Editing a nanobody against a Pseudoalteromonas Fis family regulator

The target was a Fis family transcriptional regulator from Pseudoalteromonas.

Target sequence: MTKTEKRLDNALRKVLTTACENIKDVHRDFSHLTHTINLKKPDNTLQVTCFFIDDFALAQANCQQQLPSIERELIEQLRVMGIKPQSINFLVA

Starting nanobody, numbered sequentially along the chain: EVQLLESGGGEVQPGGSLRLSCAASGFTFSRYFDSWYRQAPGKQREWVSTISSDGRTLYAESVKGRFTISRDNAKNTLYLQMSSLRAEDTAVYYCAKLVFRPVGPPRGLLEYWGQGTLVTVKP

Structure prediction before any mutation:
């Protein structure tokens, strides 16, 4: 991993940690998120996966239109790095 | 082929009751939730109620205390018991099954919809 790639990786982890904390403050049944990225091509390879604690929590989030709110938080936090996620997915832990 | 068929709609007086049914066939997924939606003339489709695979229920604020969602898994049938009906409940009611897809792109919810059943609450 190059010095530049390590700096990107560290910055991305901090941004996504902040996003996760902000999401948990609003959406109590949100569990955590994970990501994958090709650090050699970061502009269009970031994938974020968001997890809810169980099936009911995800059903509730879908029915109460929480998913667009979570997407907006992620996009806002990532904007300061100039990165747009290729995908944001929602699953159950 | 998944098919959802609603029934039980009709005309009812204000304060009356109806029970809607949604019969499912061809549906084999184990991780999903069932919902009722409705669409009044000239309005966007709105969420009414949901029951999860483990039986927990959710209701839109506008129907809490008046509507009850339930499911008979042996008959593959979803129900909506509606009581204390009001003119604003007049709509086409749709059932939906939303399936969690844990793998493969795109990940997320698969949606299966019925054709709808009309409920008219007379003035």
């Amino acid at each position: 991993m190059t010095k530049t790639e390590k700096r990107l990786d560290n910055a991305l982890r901090k941004v996504l940690t902040t996003a996760c904390e902000n999401i948990k403050d609003v959406h109590r049944d949100f569990s955590h998120l994970t990501h994958t990225i090709n650090l050699k091509k970061p502009d269009n390879t970031l994938q974020v996966t968001c997890f809810f604690i169980d099936d009911f929590a995800l059903a509730q989030a879908n029915c109460q239109q929480q998913l667009p709110s979570i997407e907006r938080e992620l996009i806002e936090q990532l904007r300061v790095m100039g990165i747009k996620p290729q995908s944001i997915n929602f699953l159950v832990a | 082929e998944v098919q959802l068929l609603e029934s039980g709609g009709g005309e009812v007086q204000p304060g009356g009751s109806l029970r809607l049914s949604c019969a499912a066939s061809g549906f084999t997924f184990s991780r999903y939730f069932d919902s009722w939606y409705r669409q009044a003339p000239g309005k966007q489709r709105e969420w009414v109620s949901t029951i999860s695979s483990d039986g927990r229920t959710l209701y839109a604020e506008s129907v809490k205390g008046r509507f009850t969602i339930s499911r008979d898994n042996a008959k593959n049938t979803l129900y909506l018991q509606m009581s204390s009906l009001r003119a604003e409940d007049t709509a086409v009611y749709y059932c939906a099954k939303l399936v969690f897809r844990p793998v493969g792109p795109p990940r997320g919810l698969l949606e299966y919809w019925g054709q709808g059943t009309l409920v008219t609450v007379k003035p």

All structures and binding outcomes described here were computed rather than measured.

The first candidate made Phe33→Val + Gly108→Val in the starting nanobody, and the predicted outcome for engagement of the target was a large loss. Binder Phe33, in CDR1, had rested against target Ala59 and Asn62, while Gly108, in CDR3, had no stable contact. The variant could not be placed reliably on the target. Valine may have been too short to replace the ring, though either edit could have contributed. The starting design remained the template, the best design so far and the base for further edits.

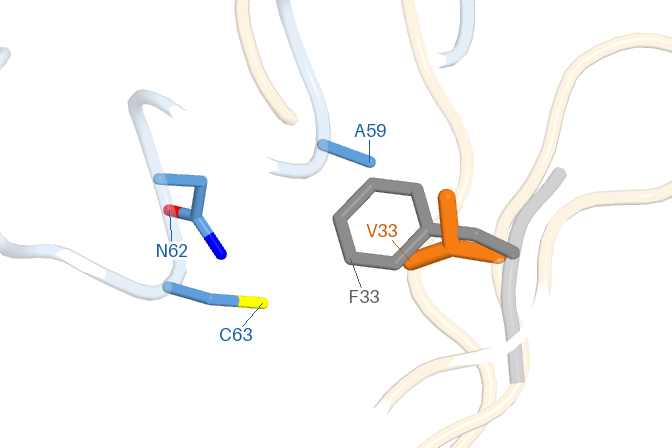
Phe33→Val overlaid on the earlier pose, with the old side chain gray, the new one orange and target Ala59, Asn62 and Cys63 blue. The close-ups each come from a single predicted structure, whose polar contacts are dashed; the text counts only contacts that most of the models share.

For the Ser52→Arg + Leu58→Asp + Phe100→Thr + Arg101→Leu variant, the interface was predicted to bind worse. Binder Ser52 and Leu58, in CDR2, had both lain against target Phe56, and binder Phe100 against target Asp55 and Leu58. No dependable pose emerged. Placing charges beside an aromatic ring while shrinking a large hydrophobic side chain plausibly spoiled this packing.

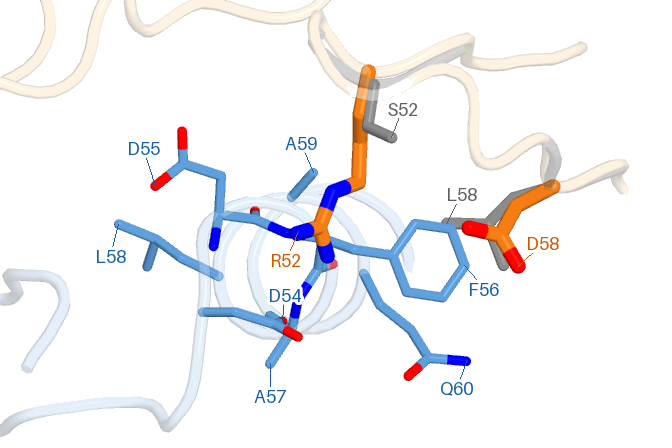
Leu58→Asp and Ser52→Arg overlaid on the earlier pose, beside target residues Asp54 to Gln60.

With Phe33→Met + Ser52→Tyr + Arg56→Met + Thr57→Tyr introduced, predicted affinity fell sharply. Binder Arg56 had formed a salt bridge with target Asp54 and leaned on target Phe56. Methionine can mimic the hydrocarbon part of arginine but lacks its charge, and the ring at binder position 33 was gone too. The new pose was too uncertain to show which change mattered.

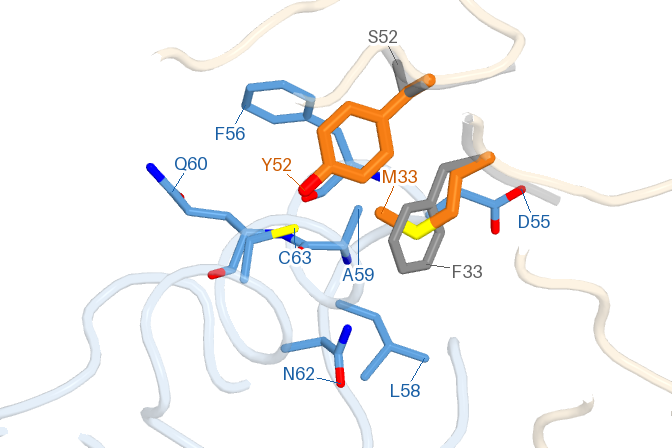
Phe33→Met and Ser52→Tyr overlaid on the earlier pose, near target Phe56, Ala59 and Asn62.

The computed outcome of Thr50→His + Arg56→Tyr was a large loss, so the starting design was still the template. Binder Thr50 had sat against target Cys63, where a histidine ring may not have fitted, and tyrosine could not keep the salt bridge to target Asp54. Both explanations were inferences, since the variant had no trustworthy pose.

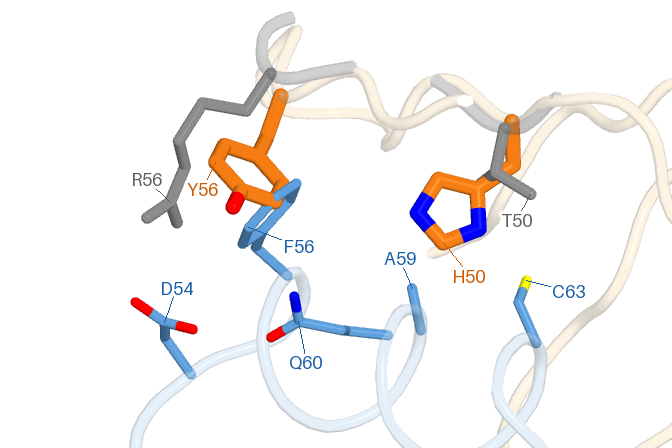
Thr50→His and Arg56→Tyr overlaid on the earlier pose, near target Asp54, Phe56 and Cys63.

For the Arg31→Asn + Arg101→Tyr + Pro106→His + Glu111→Thr variant, the interface was predicted to bind better, and it became the template. Binder position 31 gave up a salt bridge to target Asp55, position 101 still only grazed target Leu91, and positions 106 and 111 had no stable contact before or after. Elsewhere, binder Phe33 gained packing against target Leu58 and binder Ser53 gained a backbone hydrogen bond to target Asp55, although binder Asp54 now sat close to that same negative charge. These contacts did not clearly explain the gain, and no single edit could be credited.

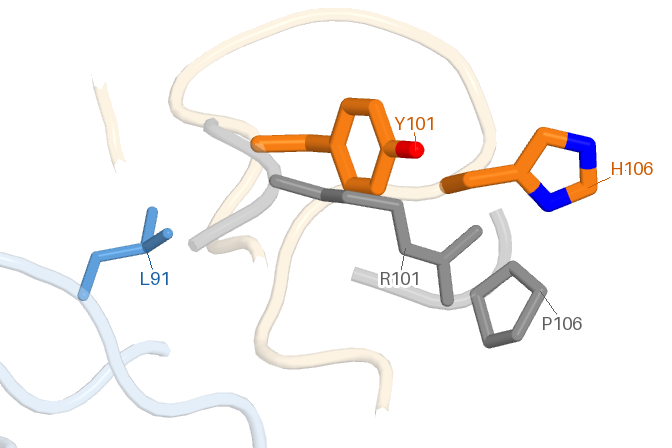
Pro106→His and Arg101→Tyr with target Leu91.

With Asp54→Ser + Pro105→Gly introduced, predicted affinity rose greatly, and this candidate became the template. Neither new residue held a stable contact. Serine removed the binder's negative charge next to target Asp55, which probably relieved repulsion, and glycine may have let CDR3 bend in ways proline forbids. The two effects could not be separated. The pose shifted: binder Asn31 gained a hydrogen bond to target Asp55, and framework Trp47 reached target Gln64. Binder Phe33 left target Leu58 and Asn62 and met target Phe56, which binder Ser52 no longer touched.

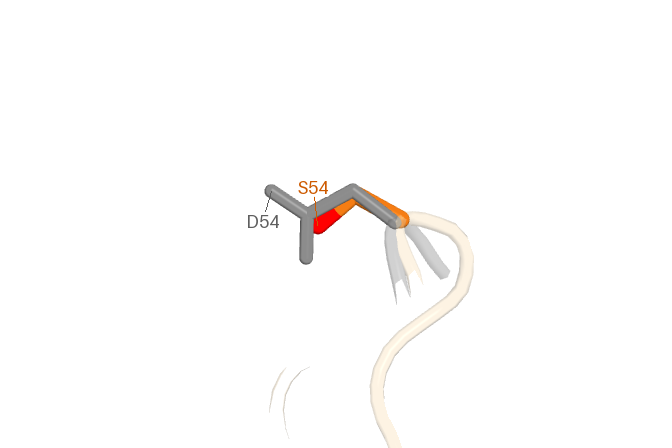
Asp54→Ser, with the old binder overlaid on the new pose.

The predicted outcome of Asn31→Arg + Tyr101→Arg + Pro102→Glu + Gly105→Pro was a loss. Binder Asn31 had hydrogen-bonded to target Asp55, whereas the restored arginine only brushed it and did not recover its original salt bridge. The three CDR3 positions had no stable contact in either design, so any effect from them was probably indirect, perhaps through loop shape.

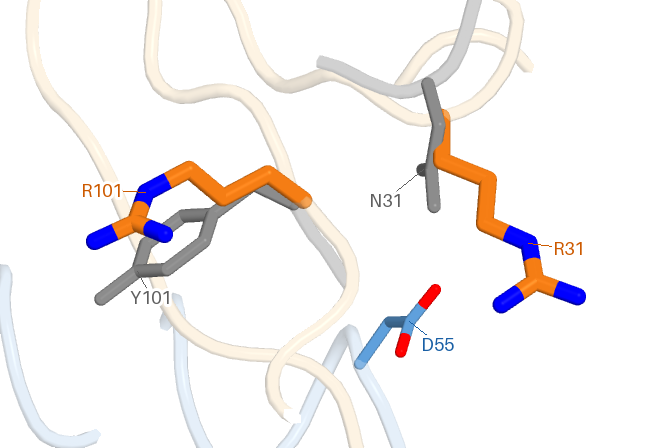
Asn31→Arg and Tyr101→Arg with target Asp55.

For the Asn31→Met + Phe33→Lys + Val103→Tyr + Arg107→Ile variant, modelled binding was far worse. In the template, binder Arg107 made a salt bridge to target Asp55 and a backbone-to-backbone hydrogen bond with target Val92, while binder Val103 lay against target Leu91. Binder Asn31 and Phe33 also met target Asp55. The variant found no convincing placement, possibly because that aspartate had two polar partners replaced by hydrophobic ones.

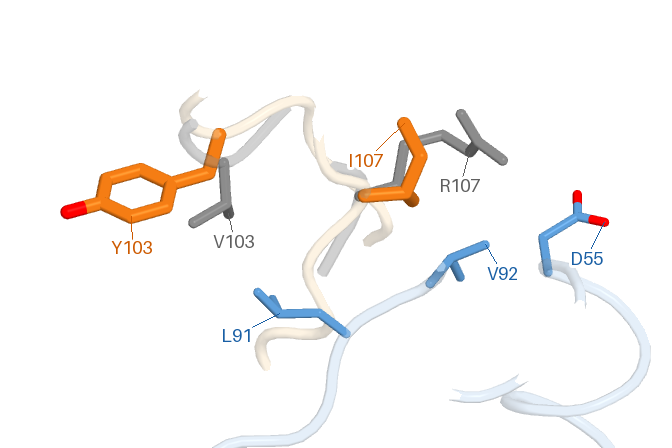
Arg107→Ile and Val103→Tyr with target Asp55, Leu91 and Val92.

With Phe100→Tyr + Leu109→Ser introduced, computed affinity fell steeply. Binder Phe100 had covered target Asp55, Leu58 and Val92, and binder Leu109 had covered target Leu58 and Asn62. The new contacts could not be established. Both edits put hydroxyl groups at positions that had shielded a target leucine, and burying a hydroxyl without a hydrogen-bond partner is generally costly.

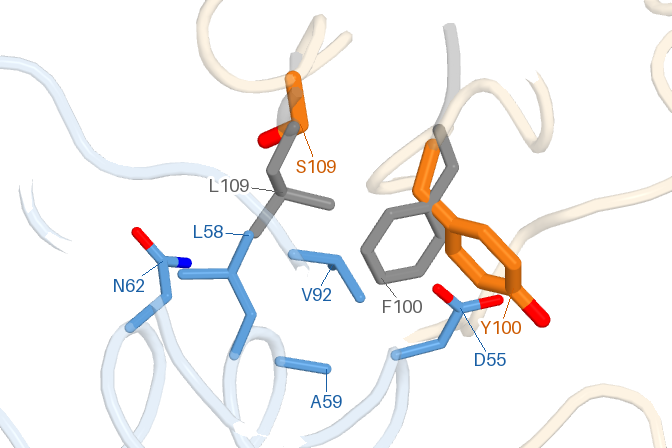
Phe100→Tyr and Leu109→Ser overlaid on the earlier pose, near target Leu58, Asn62 and Val92.

The expected result of Arg56→Trp + His106→Trp + Arg107→Ala + Thr111→Ser was a large loss of engagement. Binder His106, which had no stable contact when first introduced, nestled among target Phe51, Leu91 and Ala93 in the template and hydrogen-bonded to the backbone of target Val92. Tryptophan may have been too bulky there, and alanine could not replace the salt bridge of binder Arg107. There was no reliable pose to check either idea against.

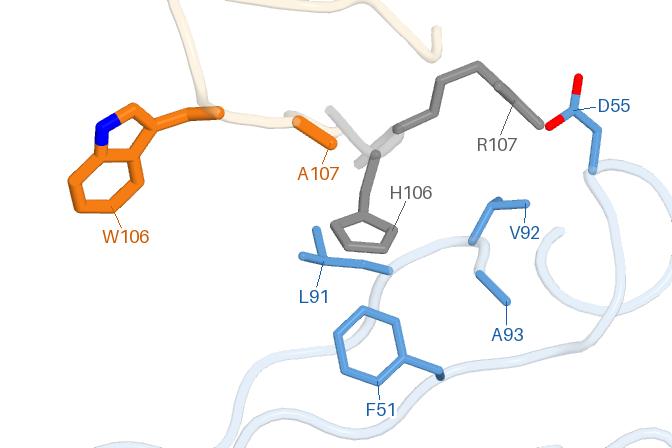
Arg107→Ala and His106→Trp overlaid on the earlier pose, near target Phe51, Asp55 and Val92.

For the Phe33→Leu + Arg56→Glu + His106→Met + Arg107→Leu variant, the interface was predicted to bind far worse. Its placement was unresolved, but methionine and leucine lack the polar groups that binder His106 and Arg107 had offered to target Val92 and Asp55. Glutamate at binder position 56, which had rested on target Phe56, may also have been repelled by the neighbouring target aspartates.

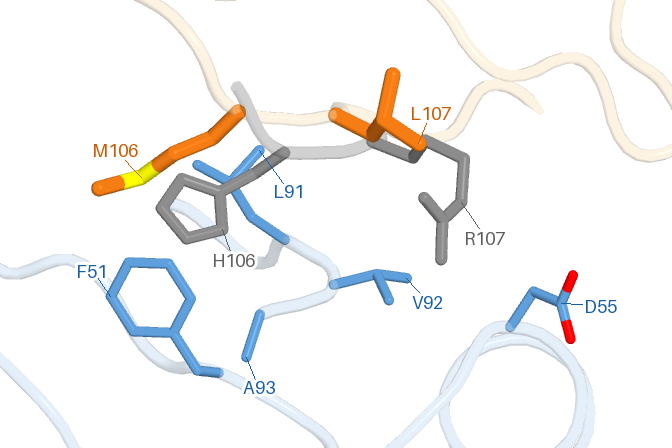
His106→Met and Arg107→Leu with target Phe51, Asp55 and Leu91 to Ala93.

With Arg56→Gln + Gly108→Pro introduced, predicted affinity dropped a long way. Binder Arg56 had lain along target Phe56, and binder Gly108 had skimmed target Phe90 and Leu91. The variant could not be positioned with confidence. Proline might have distorted the CDR3 backbone beside this target strand, or glutamine might have covered the aromatic ring less well.

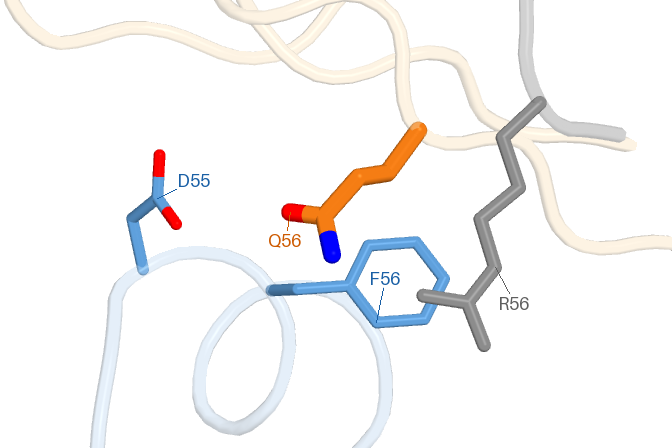
Arg56→Gln with target Asp55 and Phe56.

The modelled outcome of Phe33→Leu + Gly108→Arg was a loss. Binder Leu33 kept target Phe56 and Ala59 but no longer reached target Asp55. Binder Arg108 settled against target Leu91 while binder Val103 lost its hold there, so one contact seemed merely to replace another. Binder Ser52 regained target Phe56, evidently without making up the difference.

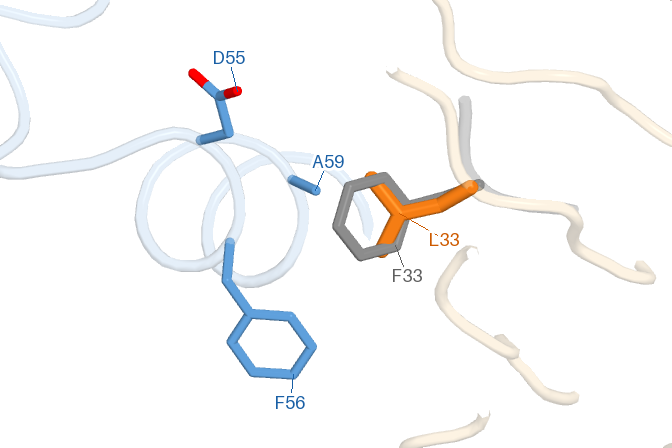
Phe33→Leu with target Asp55, Phe56 and Ala59.

For the Leu98→Tyr + His106→Lys variant, computed binding was far worse. Binder Leu98 had touched target Ala59, where tyrosine may have crowded the helix. Lysine can donate hydrogen bonds, but it lacks the flat ring that binder His106 had fitted among target Phe51, Leu91 and Ala93. An uncertain pose left both possibilities open.

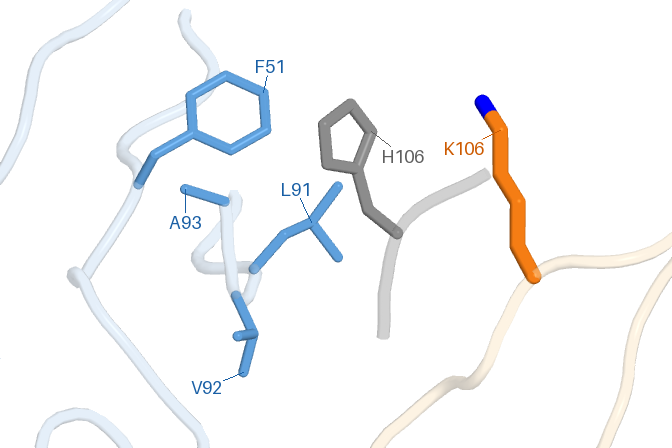
His106→Lys overlaid on the earlier pose, near target Phe51 and Leu91 to Ala93.

With Ser54→Asp + Tyr101→Asp + His106→Pro + Thr111→Glu introduced, predicted affinity fell. Three of these edits restored starting residues, and the binder adopted a different pose. Binder Asp54 again sat near the like charge of target Asp55, and binder Pro106 kept none of the histidine's contacts. This fitted the idea that repulsion and CDR3 packing both mattered, without isolating either.

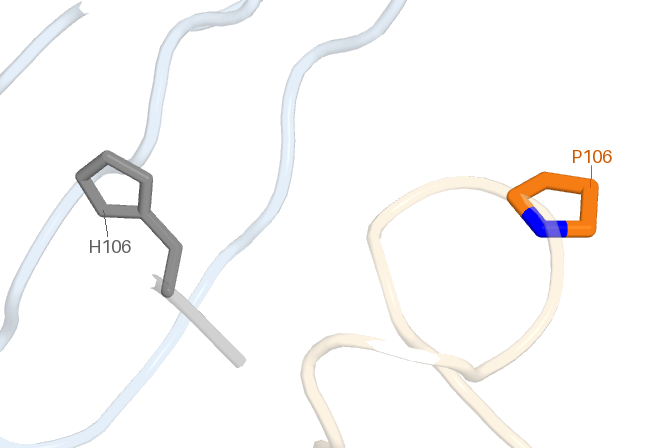
His106→Pro, with the old binder overlaid on the new pose.

The predicted outcome of Phe33→Ile + Leu58→Ile + Leu98→Thr + Leu109→Met was a loss. Binder Met109 kept the leucine's partners, but binder Ile33 lost target Asp55, binder Ile58 only grazed target Phe56 and Gln60, and binder Thr98 scarcely reached target Ala59. Binder Phe100 also slipped off target Leu58. New contacts from binder Tyr37, Trp47 and Thr50 to target Cys63 or Gln60 did not compensate. Isoleucine and threonine branch close to the backbone, which may have cost them the reach needed here.

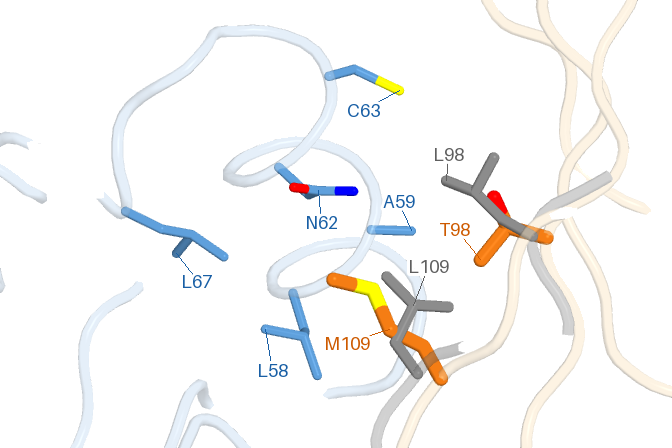
Leu109→Met and Leu98→Thr with target Leu58, Ala59 and Asn62.

For the Arg56→Lys + Arg107→Gln variant, the interface was expected to bind worse. Binder Lys56 still lay against target Phe56. Binder Gln107 kept both the packing and the backbone hydrogen bond with target Val92, but lost contact with target Asp55. The missing salt bridge was therefore the likeliest cause, although the lysine could have contributed.

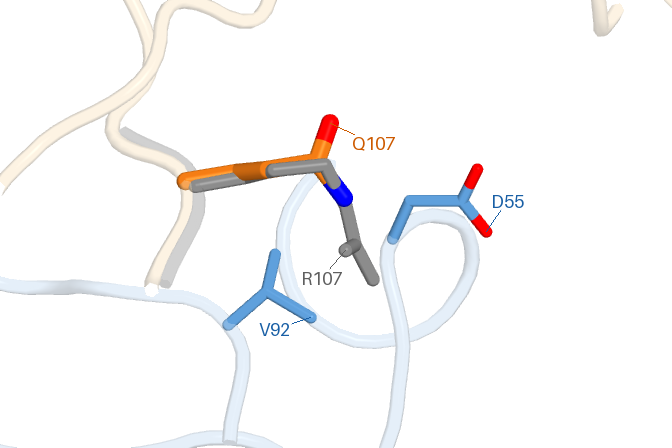
Arg107→Gln with target Asp55 and Val92.

With Arg107→Gln + Gly108→Trp introduced, modelled affinity fell sharply. Glutamine again removed the charge facing target Asp55, and this time no credible pose remained. Since the previous candidate had kept its pose with the same glutamine, the larger loss suggested that tryptophan fitted poorly where glycine had passed close to target Phe90 and Leu91.

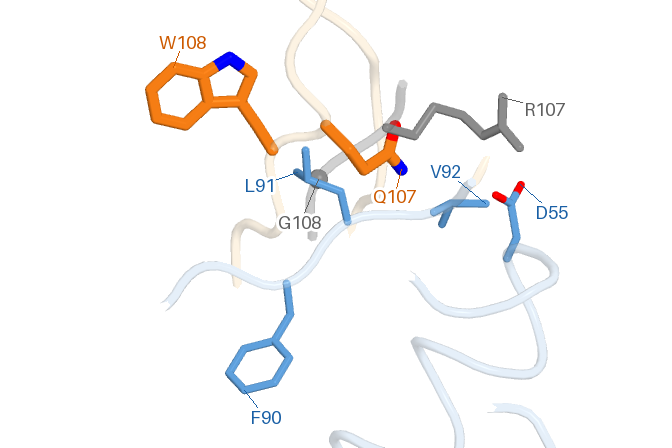
Arg107→Gln and Gly108→Trp overlaid on the earlier pose, near target Asp55 and Phe90 to Val92.

The computed outcome of Phe33→Lys + Arg56→Trp + Leu58→Asp + Val103→Ile was a loss. Binder positions 33, 56 and 58 had all pressed against target Phe56, and none of their replacements did, while binder Ile103 kept target Leu91. Binder Trp47 moved from target Cys63 and Gln64 onto Phe56, and binder Asn31 lost its hydrogen bond. Breaking up the cluster around that ring probably outweighed the packing gained elsewhere.

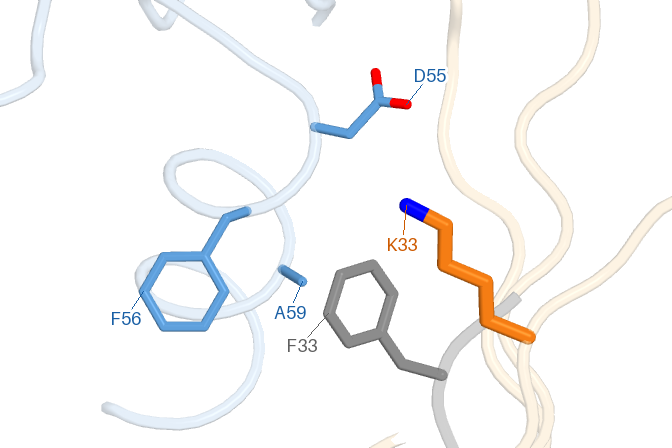
Phe33→Lys with target Asp55, Phe56 and Ala59.

The best design overall was the sixth candidate, which carried Arg31→Asn + Asp54→Ser + Arg101→Tyr + Pro105→Gly + Pro106→His + Glu111→Thr. No later edit was kept. It was predicted to bind far better than the start, with moderate confidence in its modelled interface.

Final sequence: EVQLLESGGGEVQPGGSLRLSCAASGFTFSNYFDSWYRQAPGKQREWVSTISSSGRTLYAESVKGRFTISRDNAKNTLYLQMSSLRAEDTAVYYCAKLVFYPVGGHRGLLTYWGQGTLVTVKP

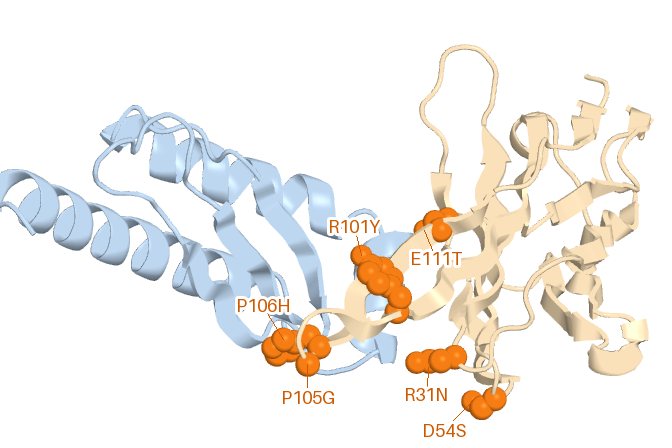
The whole final complex, with the target pale blue, the binder pale orange and side chains that differ from the start as orange spheres.

The predictions favored a binder that covered both the target's helical surface from Asp55 to Gln64 and its strand around Leu91 and Val92. On the helical surface, they favored an aromatic ring at binder position 33, joined by binder Arg56 and Leu58 around target Phe56. Hydrophobic side chains at binder positions 98, 100 and 109 covered target Ala59 and Leu58, and binder Trp47 and Thr50 met target Cys63. Target Asp55 was best served by a hydrogen-bonding asparagine at binder position 31, a positive arginine at 107 and a neutral residue at 54. Along the strand, the favored binder had a small hydrophobic residue at 103, a histidine that both packed and hydrogen-bonded at 106, and glycines at 105 and 108.

The predictions disfavored negative charge near target Asp55, removal of that aspartate's polar partners, shorter or more polar replacements at the hydrophobic positions, and bulky or rigid residues at binder position 108. Because every candidate combined several edits, these preferences were better supported as a pattern than at any single position.